Biochemist: The target is the STAS-like domain-containing protein from Phenylobacterium glaciei.

Target sequence: MTLAAQMARTVTIDIAKDFSAEPFGRYAAHGPASGEVFRARLERYIRDGSHVLVDIDGVTGLSSSFLDEAFAGLVRHGVLSAADFWNVISIKSERDPSYIDDVEVYVSEAAPN

Starting minibinder: MKEKFKLAKKLFEELSEEDIQRVVEIFYEYYDPVDKMSPEQLRALFAEVRERLGNSKKLQKVLIMFFYYAFGDNPELEEVYDSIFDSLN

Predicted structure:
């Protein structure tokens, strides 16, 4: 399978419907709806060669810890480079676009200096 | 599976820190390979893990919940998770 054919695949995750309506915490030890557990799902799709659209409009009150672990954690753990992050991940957050700004900051901060 | 998640979420809230660490350690160990397992391999994994969880039905149910949150969008594996969860009642 060519790289181009793999990059044509897009998976959409509606976080409220497909993961949890009440995401909580950073680590798996905080619970199954934590950023670390959500990152595991993202890692699977990314390693399968998919682009991932994450729709977070269905949830409220996403913590900085959740967002940082779920998204910037991909960079810290070497799943994606910071340069490639937005080429692979898209976030739909129309009700609160500031979540996208937050993720950008966290991803930027996760990049090695 | 939503009704099972409500029960398992309640069970998670009752766990000691030690039991949480036992479940989470196994989750970390296997979440990469679980994604690539056949249904047969997944059943074998849960048979192996049962003893590591002290044969606790509670801890096994909580572990299934973690895998379901991470990988529950695969319908073939979902059927295995449901089957194993039901066997623990």
């Amino acid at each position: 399978m060519t790289l181009a054919a793999q990059m044509a695949r897009t998976v959409t995750i509606d976080i409220a419907k497909d993961f949890s309506a009440e995401p909580f915490g950073r680590y798996a030890a905080h619970g199954p709806a934590s950023g670390e557990v959500f990152r595991a799902r993202l890692e699977r799709y990314i390693r399968d060669g998919s682009h991932v659209l994450v729709d977070i409009d269905g949830v409220t009150g996403l913590s900085s810890s959740f967002l940082d672990e779920a998204f910037a954690g991909l960079v810290r753990h070497g799943v994606l480079s910071a340069a490639d992050f937005w080429n692979v991940i898209s976030i739909k957050s129309e009700r609160d676009p500031s979540y996208i700004d937050d993720v950008e900051v966290y991803v930027s901060e996760a990049a090695p200096n | 599976m939503k009704e099972k998640f409500k029960l398992a979420k309640k069970l998670f809230e009752e766990l000691s820190e030690e039991d949480i660490q036992r479940v989470v350690e196994i989750f970390y160990e296997y979440y990469d390979p679980v994604d690539k397992m056949s249904p047969e391999q997944l059943r074998a994994l849960f048979a192996e893990v049962r003893e590591r969880l002290g044969n606790s039905k509670k801890l096994q149910k909580v572990l299934i919940m973690f895998f379901y949150y991470a990988f529950g969008d695969n319908p073939e594996l979902e059927e295995v998770y449901d089957s194993i969860f039901d066997s623990l009642n």

Structural biologist: All structures and binding outcomes here are computed predictions, untested by experiment.

Biochemist: What do F12L, F27L, A70K and F71N together do to binding?

Structural biologist: They severely impair predicted binding, leaving no reliable pose. In the starting binder, Phe12 rests on target His30 and Gly31, Phe27 on target Ala28 and Val37, and Phe71 on target Arg44, while Ala70's backbone hydrogen-bonds to target Arg41. Lost aromatic packing or the long lysine could be responsible.

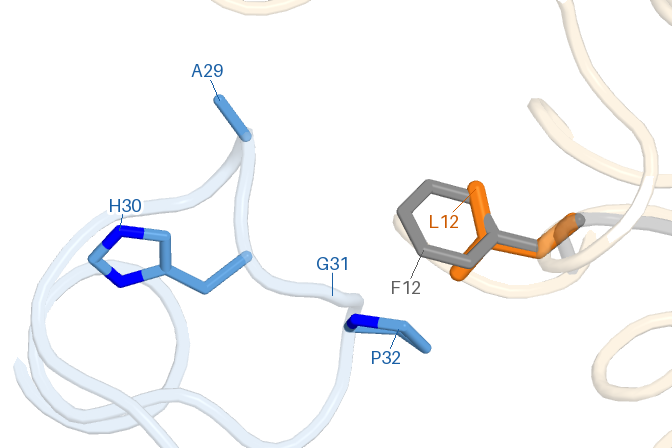
F12L near target His30 and Gly31, with the old side chain gray, the new one orange and target residues blue. These views use one predicted model apiece and draw its polar contacts as dashes; only those that persist from model to model count as bonds in the text.

Biochemist: Good or bad for binding: Y28L?

Structural biologist: Good, by prediction, so this becomes the current lead. Binder Tyr28 contacts target Ala28 and hydrogen-bonds to target Glu36. Leucine keeps only packing against Glu36, suggesting that the hydrogen bond is dispensable. Binder Asp73 also gains packing against target Tyr45.

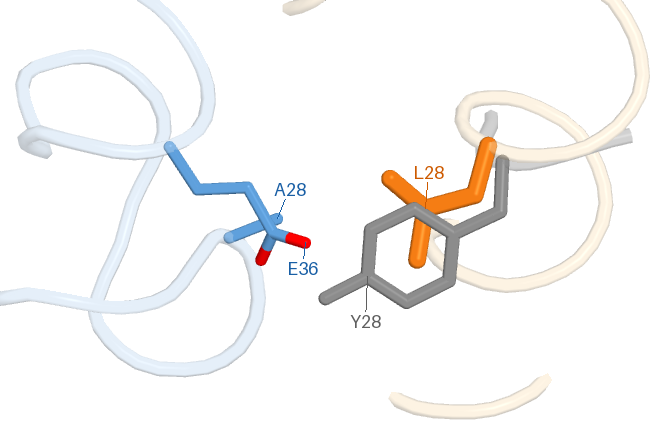
Y28L beside target Ala28 and Glu36.

Biochemist: Does D35W raise binding?

Structural biologist: It doesn't; predicted binding is flat, and the current lead stays. Binder Asp35 forms a salt bridge with target Arg44 but sits near target Asp48, whereas tryptophan finds no steady partner. Losing both attraction and repulsion may cancel out, although neighbouring contacts also rearrange.

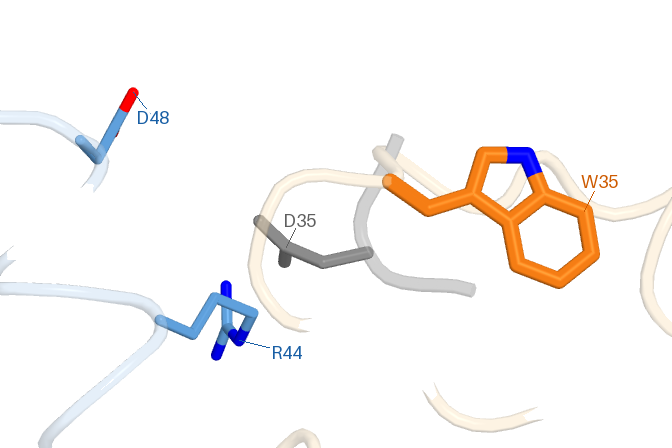
D35W with target Arg44 and Asp48.

Biochemist: Do V24G, Y68D and A70L damage the interface?

Structural biologist: Yes, predicted binding suffers greatly, and no dependable complex emerges. Binder Val24 covers target Ala28 and Ala29, while binder Tyr68 and Ala70 lie by target Arg41. Glycine may weaken both the packing and helix 2, and leucine may crowd the interface.

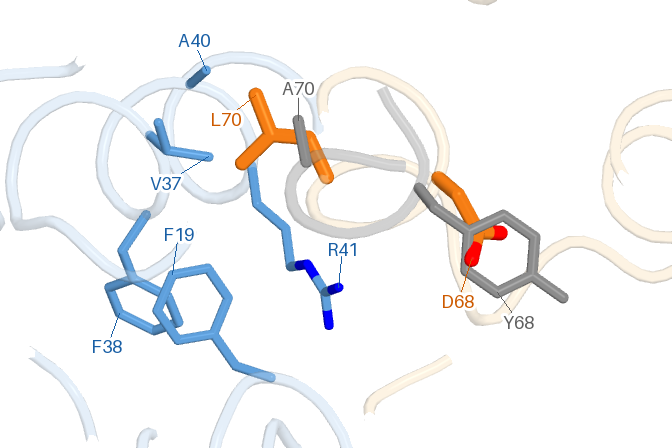
A70L and Y68D near target Phe19, Val37 and Arg41.

Biochemist: Characterise the outcome of Y69D.

Structural biologist: Greatly impaired binding in the model, with no convincing pose. Binder Tyr69, on helix 4, lies against target Phe19, Pro32 and Ala33, and its backbone hydrogen-bonds to target Arg41. A short, charged aspartate probably cannot cover that nonpolar patch and is costly to bury.

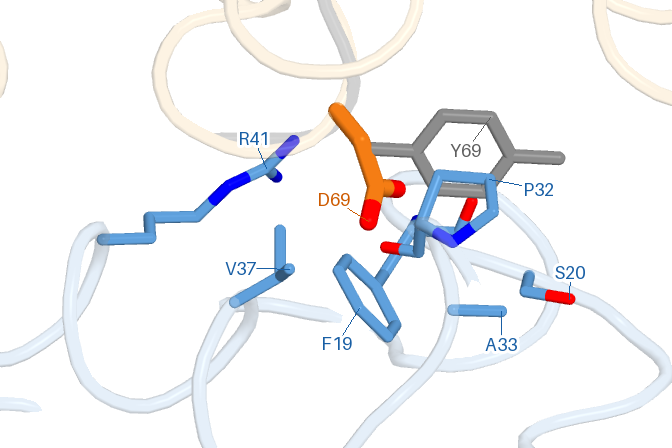
Y69D facing target Phe19, Pro32 and Ala33.

Biochemist: Is binding lower or higher after F12E, F27Y and D73I?

Structural biologist: Much lower, by prediction, and the pose is uncertain. The mutations put charge where binder Phe12 meets target His30 and Gly31, add a hydroxyl near target Val37, and remove the carboxylate that binds target Arg44 and Tyr45. Any could contribute.

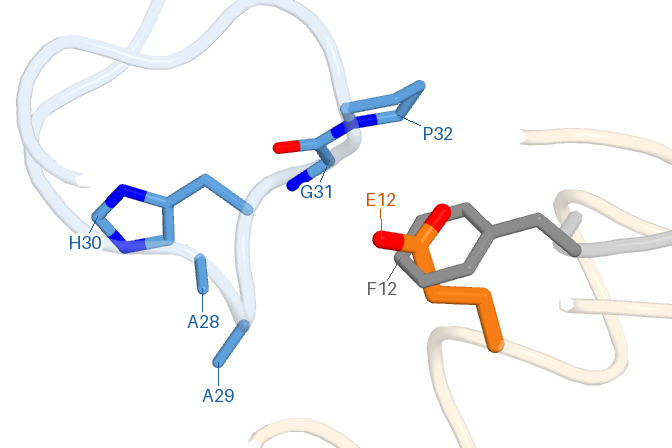
F12E beside target His30 and Gly31.

Biochemist: Explain what A70R does.

Structural biologist: It sharply impairs modelled binding, leaving no trustworthy pose. Binder Ala70 sits close enough for its backbone to hydrogen-bond to target Arg41, with target Arg44 nearby. Arginine probably brings too much bulk, as well as positive charge to an already positive patch.

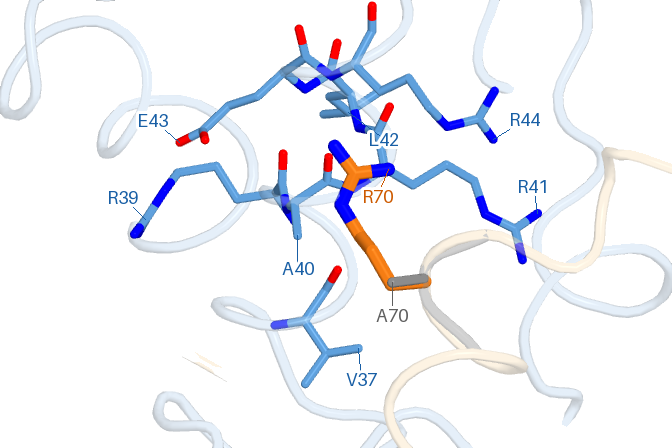
A70R among target Ala40, Arg41 and Arg44.

Biochemist: Are K9A, F27Y, L28I and Y69N good or bad together?

Structural biologist: Very bad for predicted binding, with no credible placement. The binder gives up Lys9, which pairs with target Glu22, and the Tyr69 ring, while the side chains against target Val37 and Glu36 also change. Losing the ring echoes Y69D, but this trial doesn't isolate it.

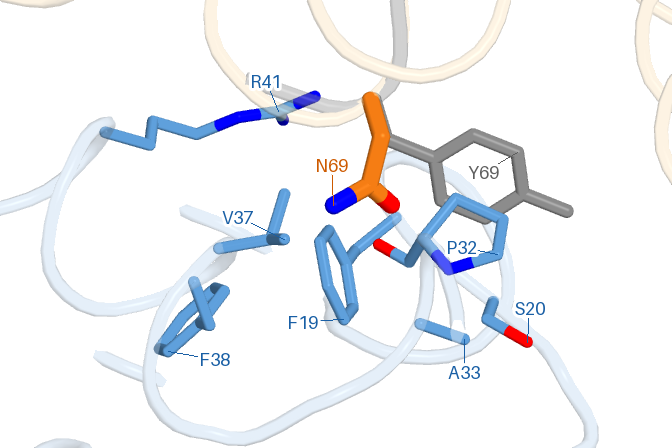
Y69N near target Phe19, Pro32 and Ala33.

Biochemist: Say whether A70V, F71S and G72P raise binding.

Structural biologist: They don't; predicted binding falls steeply, and the pose shifts. Binder residue 70 moves from target Arg41 onto target Phe19, Pro32 and Ala33. Binder Phe71's packing against target Arg44 disappears, and the new serine and proline only graze the target. Added bulk or proline's rigidity may displace helix 4.

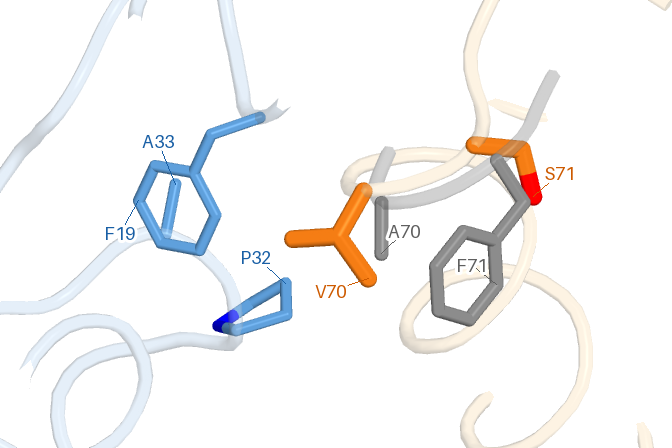
A70V and F71S with target Phe19, Pro32 and Ala33.

Biochemist: Would Q21L, L28M and A70R harm the interface?

Structural biologist: Yes, binding is expected to suffer badly, and no clear pose remains. Binder Gln21 only brushes target Ala29, and binder Leu28 rests on target Glu36. A70R is damaging enough alone to explain this, so we learn little about the other two.

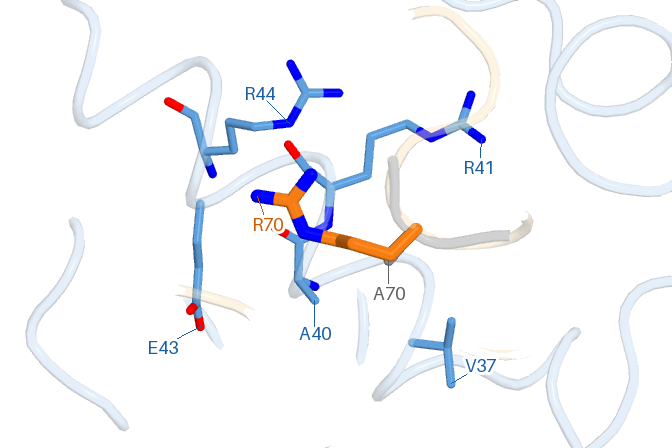
A70R near target Val37, Arg41 and Arg44.

Biochemist: How would you characterise Y31A, F66M, Y69F and A70F?

Structural biologist: Severely impaired predicted binding, without a reliable pose. The mutations remove binder Tyr31's ring from target Ala40 and Glu43, and binder Phe66's from target Ala28, Gly31, Pro32 and Val37. Binder position 69 stays aromatic, but a ring at 70 may not fit.

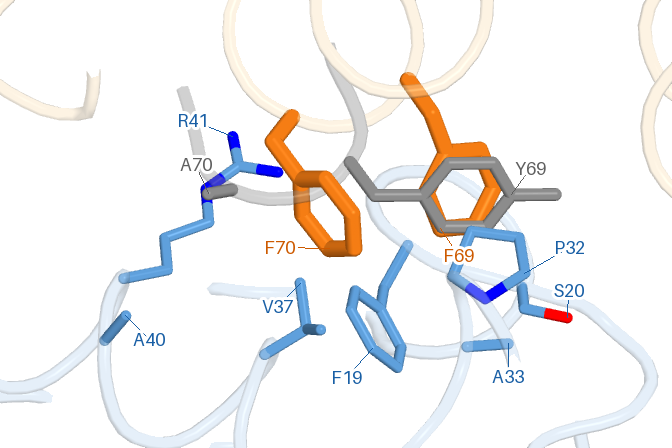
Y69F and A70F with target Phe19, Pro32 and Arg41.

Biochemist: Lower or higher after K9R, I20R, V24Q and Y31F?

Structural biologist: Neither; predicted binding is essentially the same, so the current lead stays. Binder Gln24 keeps valine's packing and adds hydrogen bonds to the backbone of target Ala28 and Ala29. Losses may offset that: binder Arg9 misses target Glu22, Arg20 only skims target Ala29, and Phe31 cannot hydrogen-bond to target Glu43.

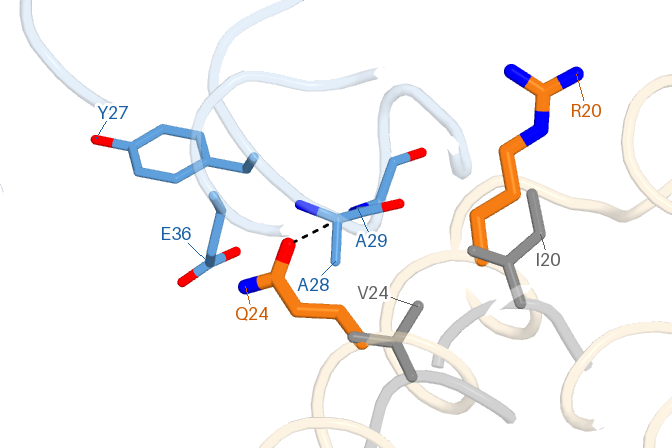
V24Q and I20R beside target Ala28 and Ala29.

Biochemist: What does I64V do to binding?

Structural biologist: It enhances predicted binding and joins the current lead. Neither side chain at this helix 4 position steadily touches the target. Binder Phe71 gains packing against target Ala40, but the contacts don't clearly explain the improvement.

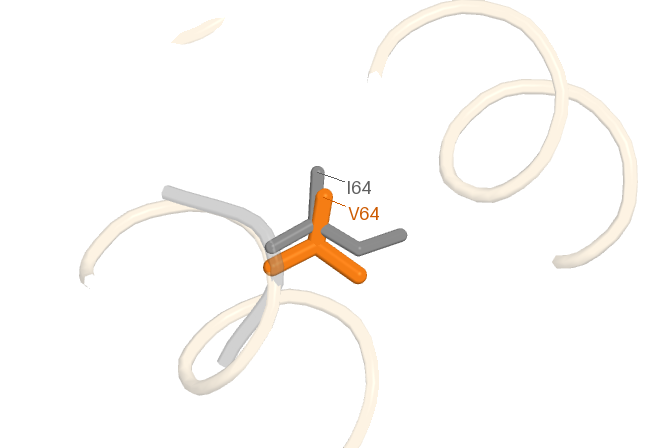
I64V, with no target residue close enough to draw.

Biochemist: Good or bad: L28I?

Structural biologist: Very bad, in the prediction. Binder Leu28 lies against target Glu36, which isoleucine scarcely reaches, and binder Tyr31 loses its packing against target Glu43. The two side chains are the same size, so branching next to the backbone is the likely problem.

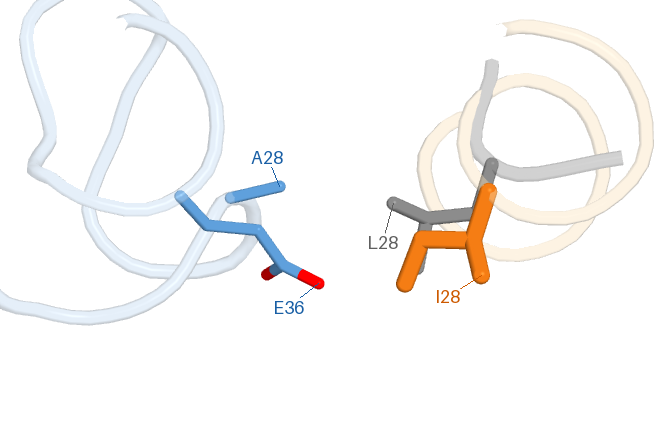
L28I beside target Ala28 and Glu36.

Biochemist: Do D32Q, D35A, R50Y and L77F raise binding?

Structural biologist: They do in the model, and all four enter the current lead. Neutral Gln32 on the binder gives up a salt bridge to target Arg47 but may relieve repulsion from target Glu43. Binder Ala35 still touches target Arg44, while binder positions 50 and 77 make no lasting target contact before or after. No single mutation can take the credit.

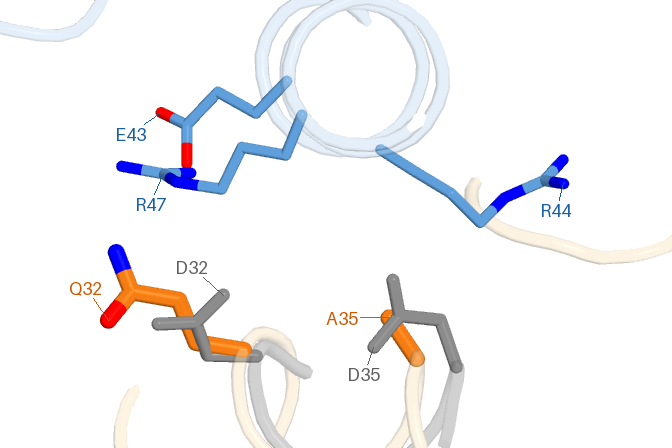
D35A and D32Q with target Glu43, Arg44 and Arg47.

Biochemist: Can you tell me whether D73I damages the interface?

Structural biologist: Yes, predicted binding suffers. Asp73, in a binder loop, forms salt bridges with target Arg41 and Arg44 and a hydrogen bond with target Tyr45. Isoleucine preserves the packing but none of those polar links, suggesting that the carboxylate matters.

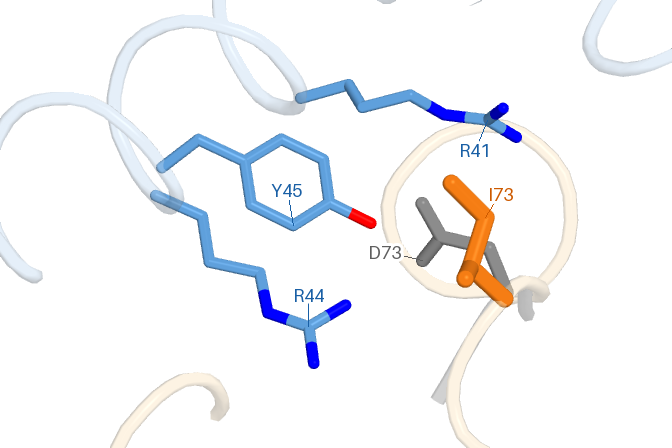
D73I among target Arg41, Arg44 and Tyr45.

Biochemist: Characterise the effect of V24E.

Structural biologist: Greatly impaired predicted binding. Binder Glu24 retains valine's packing against target Ala28 and Ala29 and even hydrogen-bonds to the latter's backbone, but it lies near target Glu36. Neutral glutamine is tolerated here, albeit alongside other mutations, so charge repulsion is the likely cause.

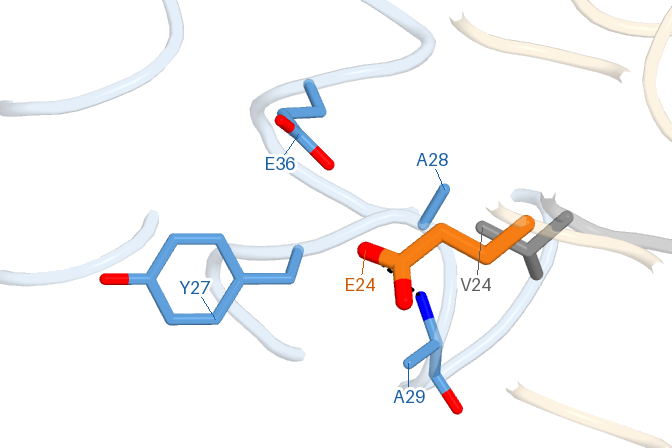
V24E near target Ala28, Ala29 and Glu36.

Biochemist: Is binding lower or higher with I20F, F27G, L28F and A35S?

Structural biologist: Far lower, by prediction, with no dependable pose. In the current lead these helix 2 positions touch target Ala29, Val37, Glu36 and Arg44, respectively. Glycine may leave a gap and loosen the helix, while the new rings may crowd it.

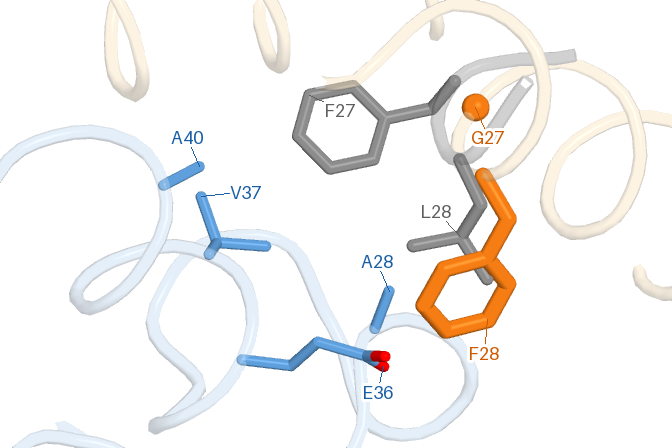
L28F and F27G near target Glu36 and Val37.

Biochemist: Explain what K9Y, F66Y and N74D do.

Structural biologist: They enhance predicted binding and are carried forward. Binder position 9 trades a salt bridge with target Glu22 for packing against target Pro32. Binder Tyr66 keeps phenylalanine's contacts and adds a hydrogen bond to target Ala28's backbone. Binder Asp74 forms a salt bridge with target Arg44, which asparagine only brushes. Each could help, but their shares are unknown.

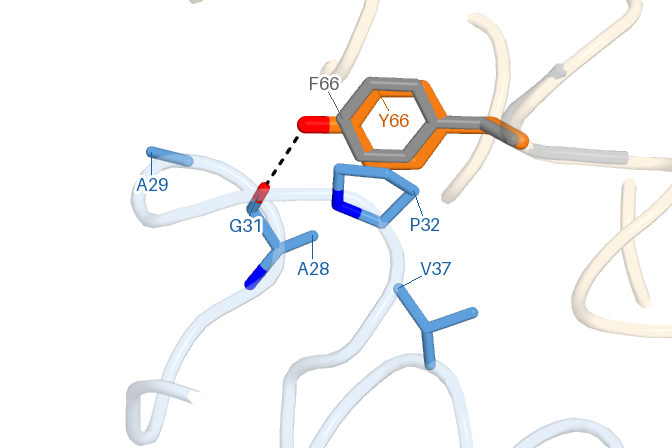
F66Y with target Ala28, Gly31, Pro32 and Val37.

Biochemist: Which design is best overall?

Structural biologist: This last one, predicted to bind far better than the start. It carries K9Y, Y28L, D32Q, D35A, R50Y, I64V, F66Y, N74D and L77F.

Final sequence: MKEKFKLAYKLFEELSEEDIQRVVEIFLEYYQPVAKMSPEQLRALFAEVYERLGNSKKLQKVLVMYFYYAFGDDPEFEEVYDSIFDSLN

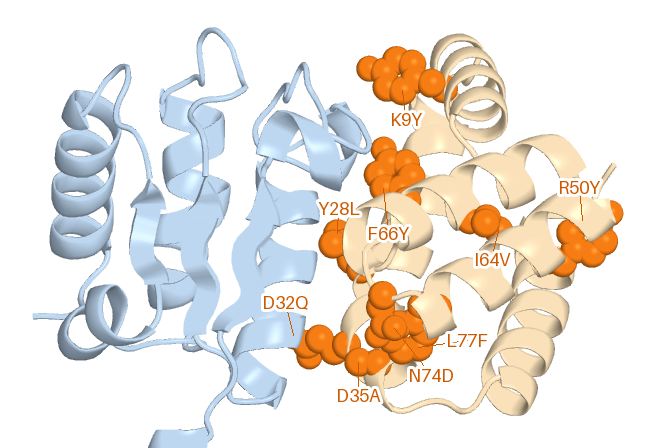
The final complex, with the target pale blue, the binder pale orange and mutated side chains as orange spheres.

Biochemist: What does this target want from a binder?

Structural biologist: The predictions favor aromatic cover around target Phe19, Gly31 and Pro32. Binder Tyr69 has the clearest support, while Tyr9, Phe12 and Tyr66 are backed only by combined mutations. They also favor acidic loop residues, Asp73 and possibly Asp74, facing the target's Arg41 and Arg44 patch, where binder Phe71 packs too.

Along binder helix 2, they favor an uncharged residue at 24, leucine at 28 against target Glu36, and probably rings at 27 and 31 over target Val37 and Ala40. Away from the contacts, valine is preferred to isoleucine at binder position 64.

They argue against negative charge at binder positions 24 and 69, isoleucine at 28 or 73, and enlarging Ala70: every design with a bigger residue there fares far worse, though only arginine is tried alone.